Engineer: A tryptophan sits in one of the helices that form this site on the target, a hydrolase from Gammaproteobacteria. The binder is a 90-residue minibinder.

The target sequence is: MNDSIEHIGTTRLLRIAPQGPALDANGLRDLVGDALGHQAEWIAIPVQRLSPDFFELRSGMAGQWLQMLVNYRLRFAVLGDVSGYRAQSESLDAWITECNRGRDGCFVADWDALQTRLSASAS

The starting binder is: SLPDKLLKRGGGIFLEDLDALAEEVPEFSSREEVQKYAELLEKRFGGSRRYADIIRKMMEQVKKSKSVKEAKDVVEESIFALRAMRAVLR

This is the structural model for those sequences.
Amino acid sequence: MNDSIEHIGTTRLLRIAPQGPALDANGLRDLVGDALGHQAEWIAIPVQRLSPDFFELRSGMAGQWLQMLVNYRLRFAVLGDVSGYRAQSESLDAWITECNRGRDGCFVADWDALQTRLSASAS
Amino acid sequence: SLPDKLLKRGGGIFLEDLDALAEEVPEFSSREEVQKYAELLEKRFGGSRRYADIIRKMMEQVKKSKSVKEAKDVVEESIFALRAMRAVLR
């Protein structure tokens, strides 16, 4: 599976392929450029494509990338099992919970869960 | 001092800048000093619905901590979580 442009209802998403190396900060920045070039509104990325440093809040990687997304009016979805990360850090667990309560990004189990979530929030 | 900055909201420059907080976490001599610093963060950010769970868990973990280093690590990680939440929530 390659990176693709997908639609959930009227929402246009850049869906990142699960195959490939874990992306560092430069790779994540490049995804913003790719999303903008394809006029996507969301970047959906499998958890295995994220460096473990993304989930280390002290690295600053998550905060910096998400600030860039907000600046460009992009939203994110992380697809896959993050329970191991959440179990190791209560601060990260709380942050993921708050992201999922908001509308600017989410952590969901898979693509089908993302489709359900975005369809349910349409109204 | 940094505690004074957390309590004051005057002037035009950065007084509530989470980036500066992440860079300026002080050295602490005891767990009790860390707990007082965490209480200032709670006072500043704990009333915000957006930050409430992060702050609540920070206060719980500092209370449970067994060393200055453990308590400081909790506070630092929590500041980075607040910074990351700011980015998502604007």
């Amino acid at each position: 599976m390659n990176d693709s442009i997908e639609h959930i209802g009227t929402t246009r998403l850049l869906r990142i392929a699960p195959q490939g190396p874990a992306l560092d900060a430069n790779g994540l920045r490049d995804l913003v450029g790719d999303a903008l070039g394809h006029q996507a509104e969301w970047i959906a990325i499998p958890v295995q494509r994220l460096s473990p440093d993304f989930f280390e809040l002290r690295s600053g990687m998550a905060g910096q990338w998400l600030q860039m997304l907000v600046n460009y009016r992009l939203r994110f979805a992380v697809l896959g099992d993050v329970s191991g990360y959440r179990a190791q850090s209560e601060s990260l667990d709380a942050w993921i919970t708050e992201c999922n309560r908001g509308r600017d990004g989410c952590f969901v189990a898979d693509w089908d869960a993302l489709q359900t979530r975005l369809s349910a929030s349409a109204s | 001092s940094l505690p004074d900055k957390l309590l004051k909201r005057g002037g035009g420059i950065f007084l509530e800048d989470l980036d500066a907080l992440a860079e300026e976490v002080p050295e602490f001599s005891s767990r009790e000093e860390v707990q007082k610093y965490a209480e200032l963060l709670e006072k500043r950010f704990g009333g915000s619905r957006r930050y409430a769970d992060i702050i609540r868990k920070m206060m719980e973990q500092v209370k449970k901590s067994k060393s200055v280093k453990e308590a400081k690590d909790v506070v630092e990680e929590s500041i980075f979580a607040l910074r990351a939440m700011r980015a998502v929530l604007r």

How do the two meet?

Analyst: Every structure and every change in binding described here is computed rather than measured. The binder's fifth helix lies across that tryptophan, Trp95, and the target's Leu57, Arg58 and Leu66. Its fourth helix meets the target's Glu90, Ala94 and Arg101. Each mutant is compared with the current lead, which at first is the starting binder.

Engineer: The binder's Arg49, in the fourth helix, only grazes the target's Glu98. What does Arg49→Tyr do?

Analyst: It is predicted to be tolerated, without gain, so it is not kept. The tyrosine makes no lasting contact with the target, and giving up so marginal a contact probably costs little.

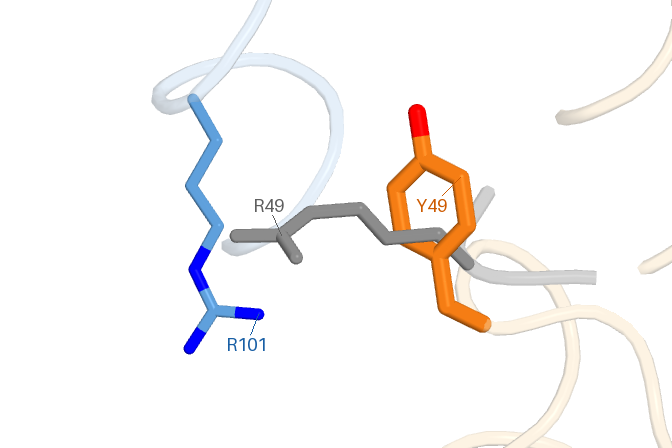
Arg49→Tyr, with the old side chain in gray, the new one in orange and the target's Arg101 in blue. Here and below, any dashes link polar atoms that lie close in one sampled model; the discussion ignores those that don't recur across predictions.

Engineer: Leu89, in a loop at the binder's end, has no stable partner on the target. What about Leu89→Glu?

Analyst: The predicted effect is neutral, and the current lead stands. Glutamate finds no partner either. A salt bridge between the binder's Asp73 and the target's Arg58 disappears, which suggests that this pairing is dispensable.

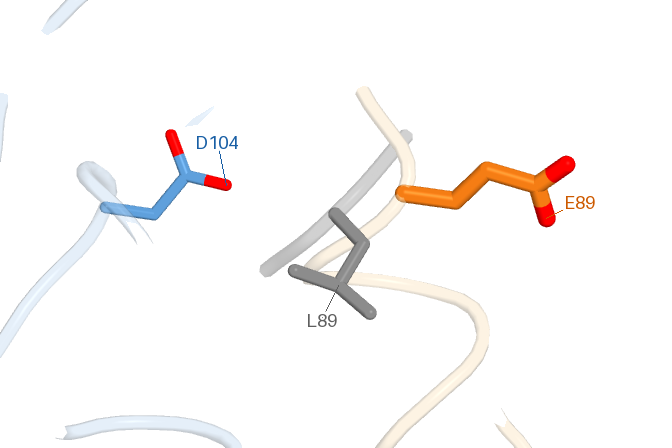
Leu89→Glu, shown with the target's Asp104.

Engineer: Back at the binder's Arg49, with its light touch on the target's Glu98, how does Arg49→Gln fare?

Analyst: The modelled interface is about as good as before, so arginine stays. Glutamine does not engage the target, and although the binder's neighbouring Arg50 gains a salt bridge to Glu98, no net benefit follows.

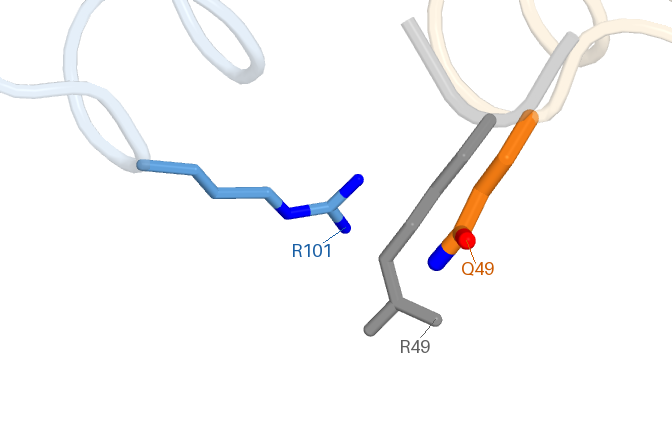
Arg49→Gln, shown with the target's Arg101.

Engineer: Ala81, in the binder's fifth helix, rests against the target's Ser91. What happens with Ala81→Phe?

Analyst: It is predicted to be severely damaging and is dropped. The binder can no longer be placed reliably on the target. An alanine lets two helices approach closely, and there is probably no room for a ring in its place.

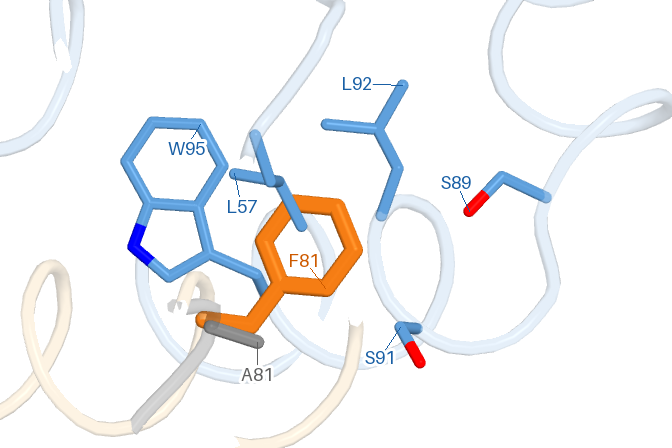
Ala81→Phe laid onto the earlier design's pose, with the target's Leu57, Ser89, Ser91, Leu92 and Trp95.

Engineer: In the same binder helix, Glu76 forms a salt bridge with the target's Arg58. And Glu76→Asp?

Analyst: That mutant is a poorer predicted binder, so glutamate stays. Its position on the target is uncertain, which makes any explanation tentative. Aspartate keeps the charge but is one carbon shorter, and it may reach Arg58 less easily. It also tends to be less favorable in a helix.

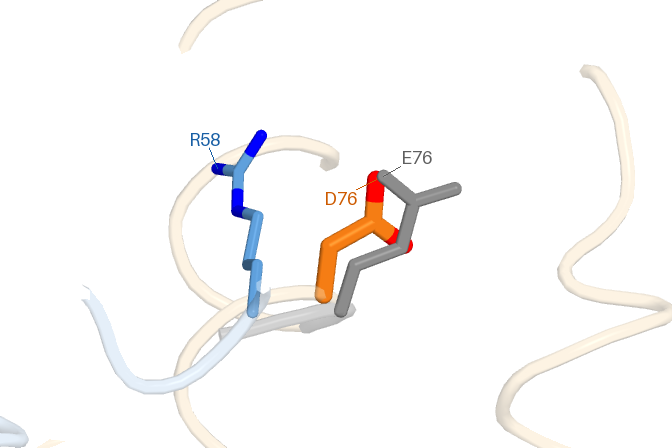
Glu76→Asp, shown with the target's Arg58.

Engineer: Ile54, in the binder's fourth helix, sits against the target's Ala94. What comes of Ile54→Tyr?

Analyst: The modelled interface deteriorates sharply, and the mutation is set aside. No dependable bound arrangement emerges. The likely trouble is that a long aromatic side chain cannot fit where the more compact isoleucine meets the target helix.

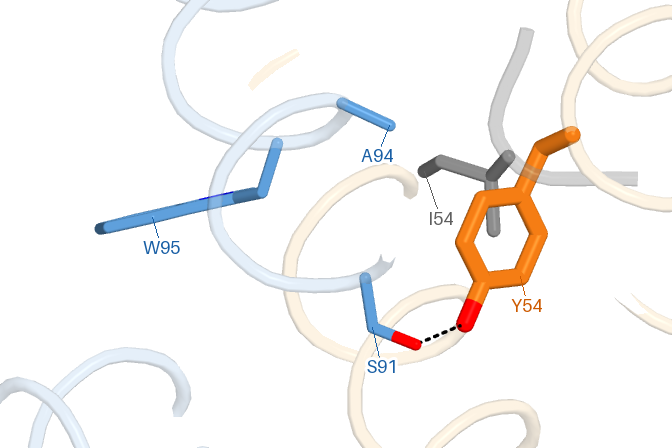
Ile54→Tyr, shown with the target's Ser91, Ala94 and Trp95.

Engineer: Ala84, in the binder's fifth helix, touches the target's Trp95. What does Ala84→Thr give?

Analyst: Predicted binding is about the same, and the current lead is unchanged. Threonine keeps the Trp95 contact and also reaches the target's Leu57 and Ala62. Elsewhere, the binder's Lys57 gains a salt bridge to the target's Glu90, while its Asp73 and Glu77 lose contacts, so the changes may cancel.

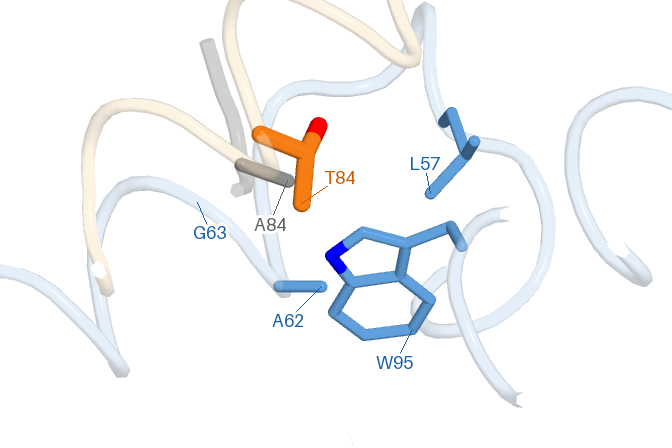
Ala84→Thr, shown with the target's Leu57, Ala62, Gly63 and Trp95.

Engineer: Next door, the binder's Arg83 just brushes the target's Gln64. How about Arg83→Ile?

Analyst: The predicted effect is strongly positive, and this mutant becomes the current lead. Isoleucine has no persistent target contact, and the only addition is that the binder's Arg90 settles against the target's Asp104. The contacts do not explain a gain this large, so the effect may be indirect.

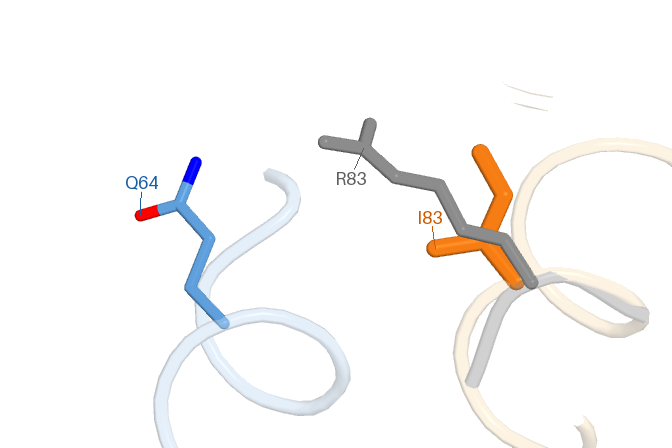
Arg83→Ile, shown with the target's Gln64.

Engineer: With Ile83 in place, the binder's Arg49 lies near another positive charge, the target's Arg101. What does Arg49→Tyr do here?

Analyst: In this background it is predicted to be damaging, and it is not kept. Tyrosine only skims the target's Glu98. Removing a like-charge pairing might be expected to help, so the contacts offer no clear reason. A mutation that is neutral in one design need not be neutral in a close relative.

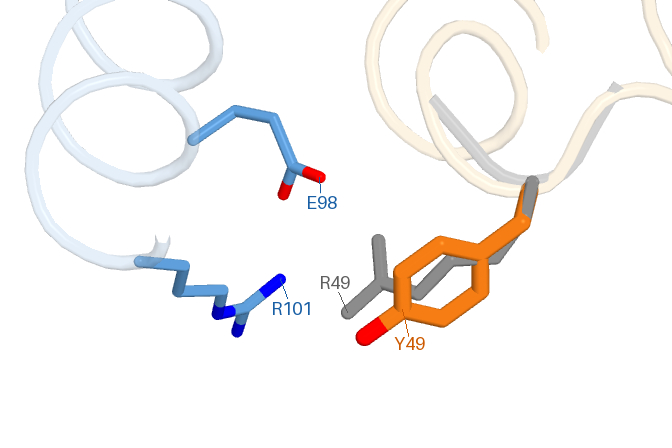
Arg49→Tyr, shown with the target's Glu98 and Arg101.

Engineer: Met85, in the binder's fifth helix, lies against the target's Trp95 and Glu98. What is the result of Met85→Trp?

Analyst: It gives a much poorer predicted binder, so methionine remains. The mutant has no well-defined placement on the target. A flexible methionine can bend around Trp95, whereas a broad, rigid indole probably cannot fit the same space.

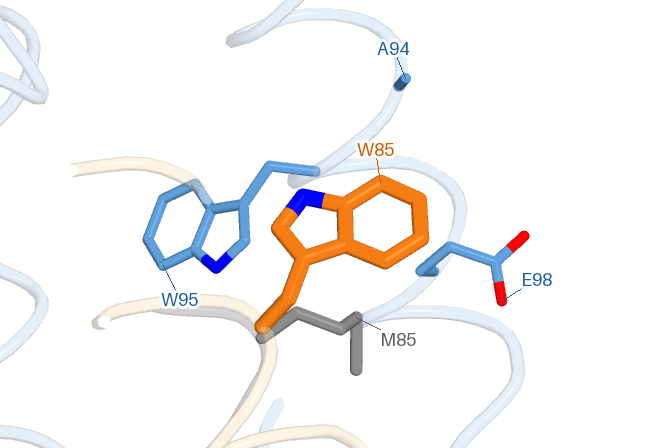
Met85→Trp, shown with the target's Ala94, Trp95 and Glu98.

Engineer: In the current lead, Ala84 touches the target's Trp95 and also has a backbone hydrogen bond with it. What about Ala84→Asn?

Analyst: The modelled interface improves, and Asn84 joins Ile83 in the current lead. Asparagine retains both Trp95 interactions, nestles against the target's Leu57 and Gly63, and hydrogen bonds to the backbone of each. Its short amide probably satisfies backbone groups that alanine cannot, and the threonine mutant shows no such bonds. Salt bridges shift too: the binder's Lys57 pairs with the target's Glu90, and its Glu77 replaces its Asp73 at the target's Arg58.

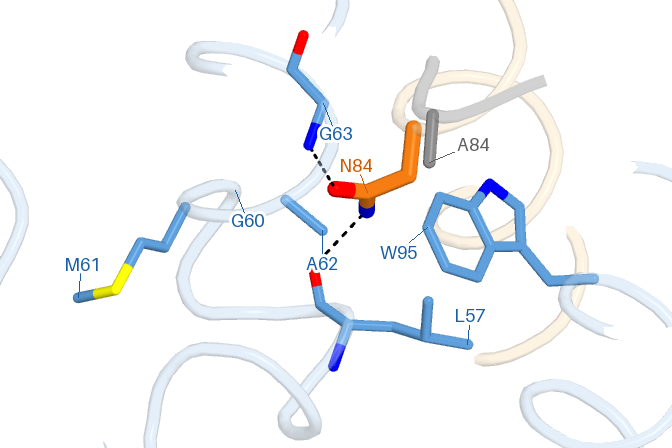
Ala84→Asn, shown with the target's Leu57, Gly60 through Gly63, and Trp95.

Engineer: So the binder's Asn84 bonds to the target backbone at Leu57 and Gly63. How does Asn84→Met compare?

Analyst: The predicted effect is strongly negative, and asparagine stays. Methionine contacts the target's Leu57, Ala62 and Trp95, but the hydrogen bonds vanish, as do the two newly formed salt bridges. Hydrophobic bulk seems to be no substitute for a well-placed amide here.

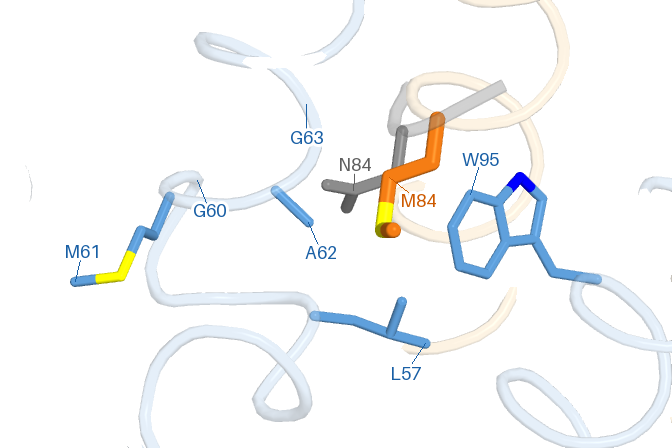
Asn84→Met, shown with the target's Leu57, Gly60 through Gly63, and Trp95.

Engineer: Phe80, in the binder's fifth helix, leans on the target's Leu57 and Arg58. What does Phe80→Tyr change?

Analyst: Very little: it is predicted to be tolerated, and is not carried forward. Tyrosine covers the same two residues. The ring is presumably what matters, with the added hydroxyl neither helping nor interfering.

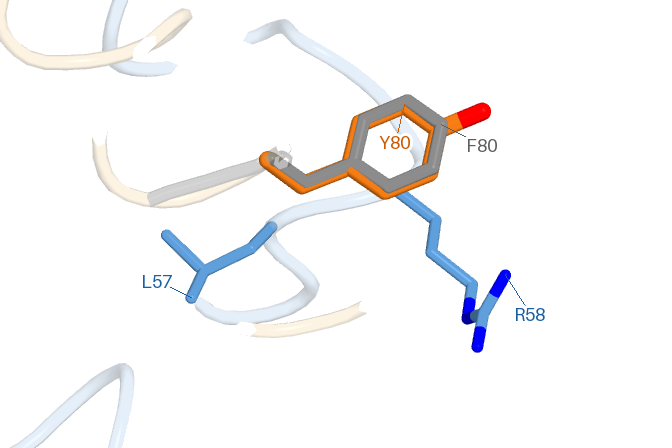
Phe80→Tyr, shown with the target's Leu57 and Arg58.

Engineer: Asp53, in the binder's fourth helix, now touches the target's Ala94 and Glu98. It has a backbone hydrogen bond with Glu98, though their negative charges lie close. And Asp53→Glu?

Analyst: It is predicted to be advantageous and enters the current lead. Glutamate keeps the packing and the hydrogen bond, adds contact with the target's Thr97, and forms a salt bridge with its Arg101. Aspartate makes that bridge in the starting binder but not in this background. The extra carbon probably carries the charge toward Arg101 and away from Glu98.

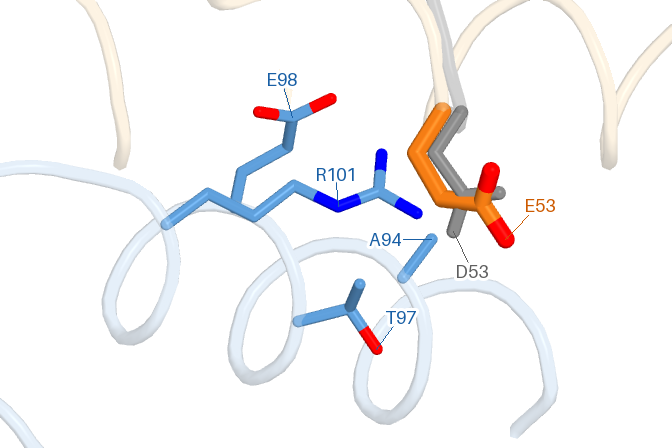
Asp53→Glu, shown with the target's Ala94, Thr97, Glu98 and Arg101.

Engineer: The binder's Asn84 still engages the target's Leu57, Gly63 and Trp95. What happens with Asn84→Ala, which restores the starting residue?

Analyst: The modelled interface deteriorates greatly, so Asn84 is retained. Alanine holds on to Trp95 but loses the bonds to Leu57 and Gly63. The binder's Glu53 also loses its contact with the target's Thr97 and its hydrogen bond with Glu98, suggesting that asparagine helps to seat both binder helices.

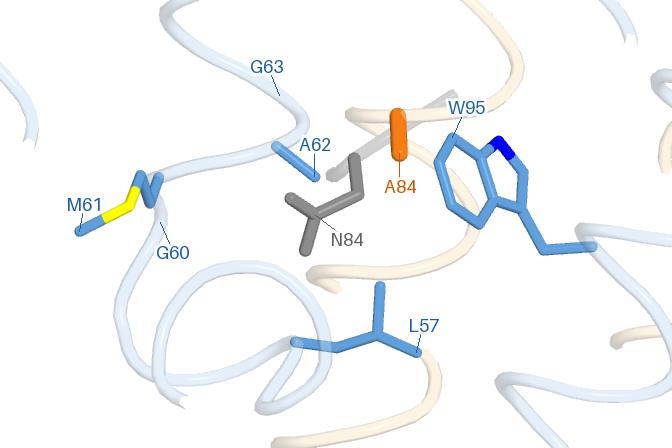
Asn84→Ala, shown with the target's Leu57, Gly60 through Gly63, and Trp95.

Engineer: Returning to the binder's Phe80, over the target's Leu57 and Arg58, how does Phe80→Gln do?

Analyst: It is a far poorer predicted binder and is discarded. Glutamine still reaches Leu57 but no longer lies against Arg58, and the binder's Arg50 and Glu53 lose contacts too. Since tyrosine is tolerated, this spot seems to need a flat ring that spans both the leucine and the arginine.

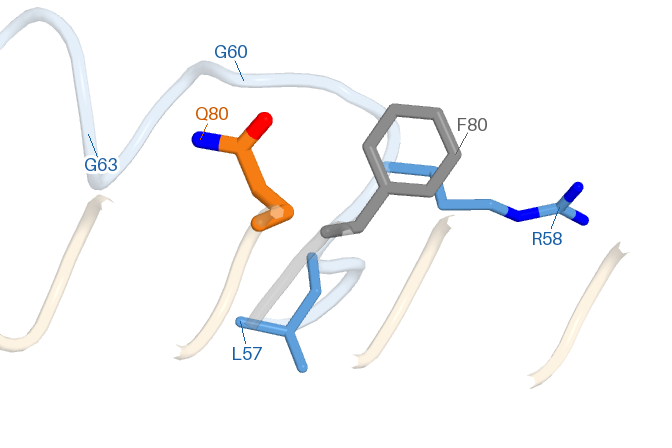
Phe80→Gln, shown with the target's Leu57, Arg58, Gly60 and Gly63.

Engineer: The current lead's Ala81 makes only light contact with the target's Leu57, Ser91 and Trp95. What about Ala81→Gln?

Analyst: The predicted effect is heavily negative, and alanine stays. How this mutant would sit on the target is unclear. With a flexible polar residue faring as badly as phenylalanine, size is the likely problem. Light contact does not necessarily mean spare room.

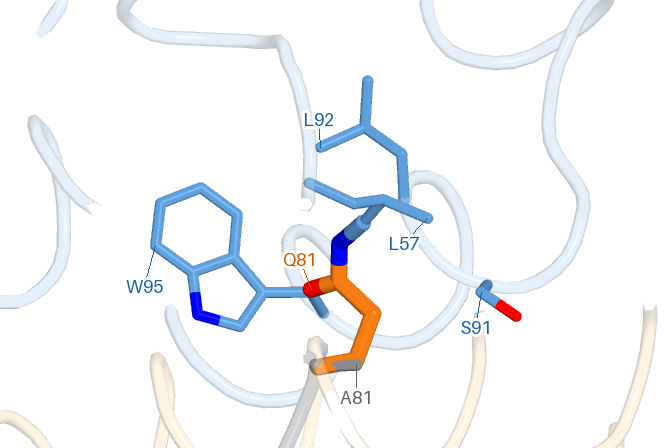
Ala81→Gln, shown with the target's Leu57, Ser91, Leu92 and Trp95.

Engineer: Glu77, in the binder's fifth helix, pairs with the target's Arg58 but also lies near its negatively charged Glu56. What does Glu77→Gln do?

Analyst: The modelled interface holds about level, so the current lead keeps glutamate. Glutamine makes only glancing contact with the target's Glu56, Leu57, Arg58 and Ser91. Removing the charge takes away both an attraction and a repulsion, which may offset each other.

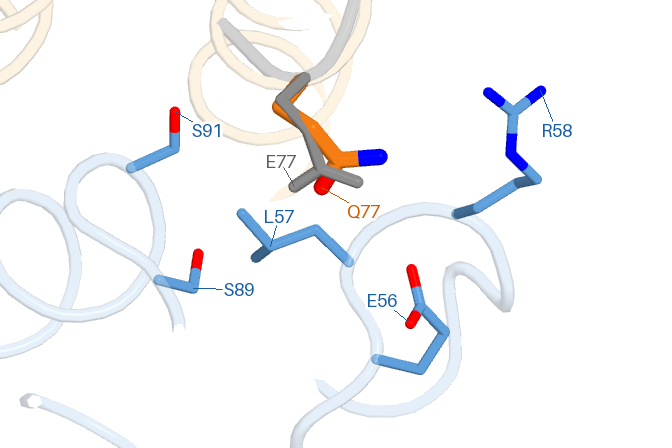
Glu77→Gln, shown with the target's Glu56, Leu57, Arg58, Ser89 and Ser91.

Engineer: Which design comes out best overall?

Analyst: The one carrying Asp53→Glu + Arg83→Ile + Ala84→Asn. It is a far better predicted binder than the start, and its interface is modelled with confidence.

Its sequence is: SLPDKLLKRGGGIFLEDLDALAEEVPEFSSREEVQKYAELLEKRFGGSRRYAEIIRKMMEQVKKSKSVKEAKDVVEESIFALINMRAVLR

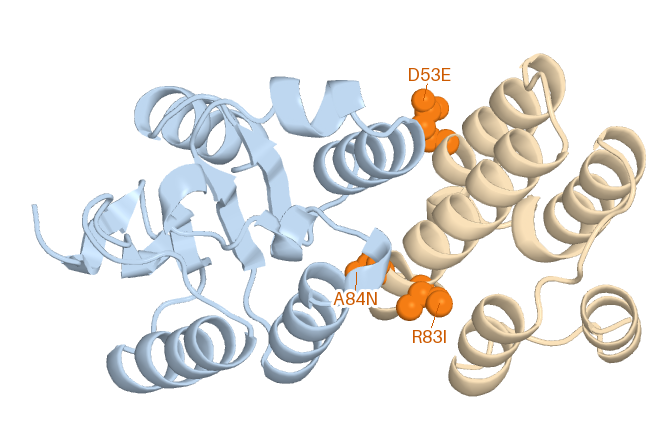
The whole final complex, with the target in pale blue, the binder in pale orange and the side chains that differ from the start as orange spheres.

Engineer: What does this target want from a binder?

Analyst: The predictions favor a close-fitting helix across the target's Leu57 and Trp95. On the binder, that means asparagine at 84 to bond with the target backbone, an aromatic ring at 80, a small alanine at 81 and a flexible methionine at 85, with Ile54 alongside on the fourth helix. Around this core, they favor glutamate over aspartate at 53 and 76, reaching the target's Arg101 and Arg58 respectively. They also strongly prefer isoleucine to arginine at binder position 83, for reasons the contacts leave open.

Binder positions 77 and 89 tolerate the changes of charge tried, while tolerance at 49 depends on the background. The changes to avoid, on these predictions, are adding bulk at 54, 81 or 85, shortening the acid at 76, removing the ring at 80, and trading the amide at 84 for a nonpolar side chain.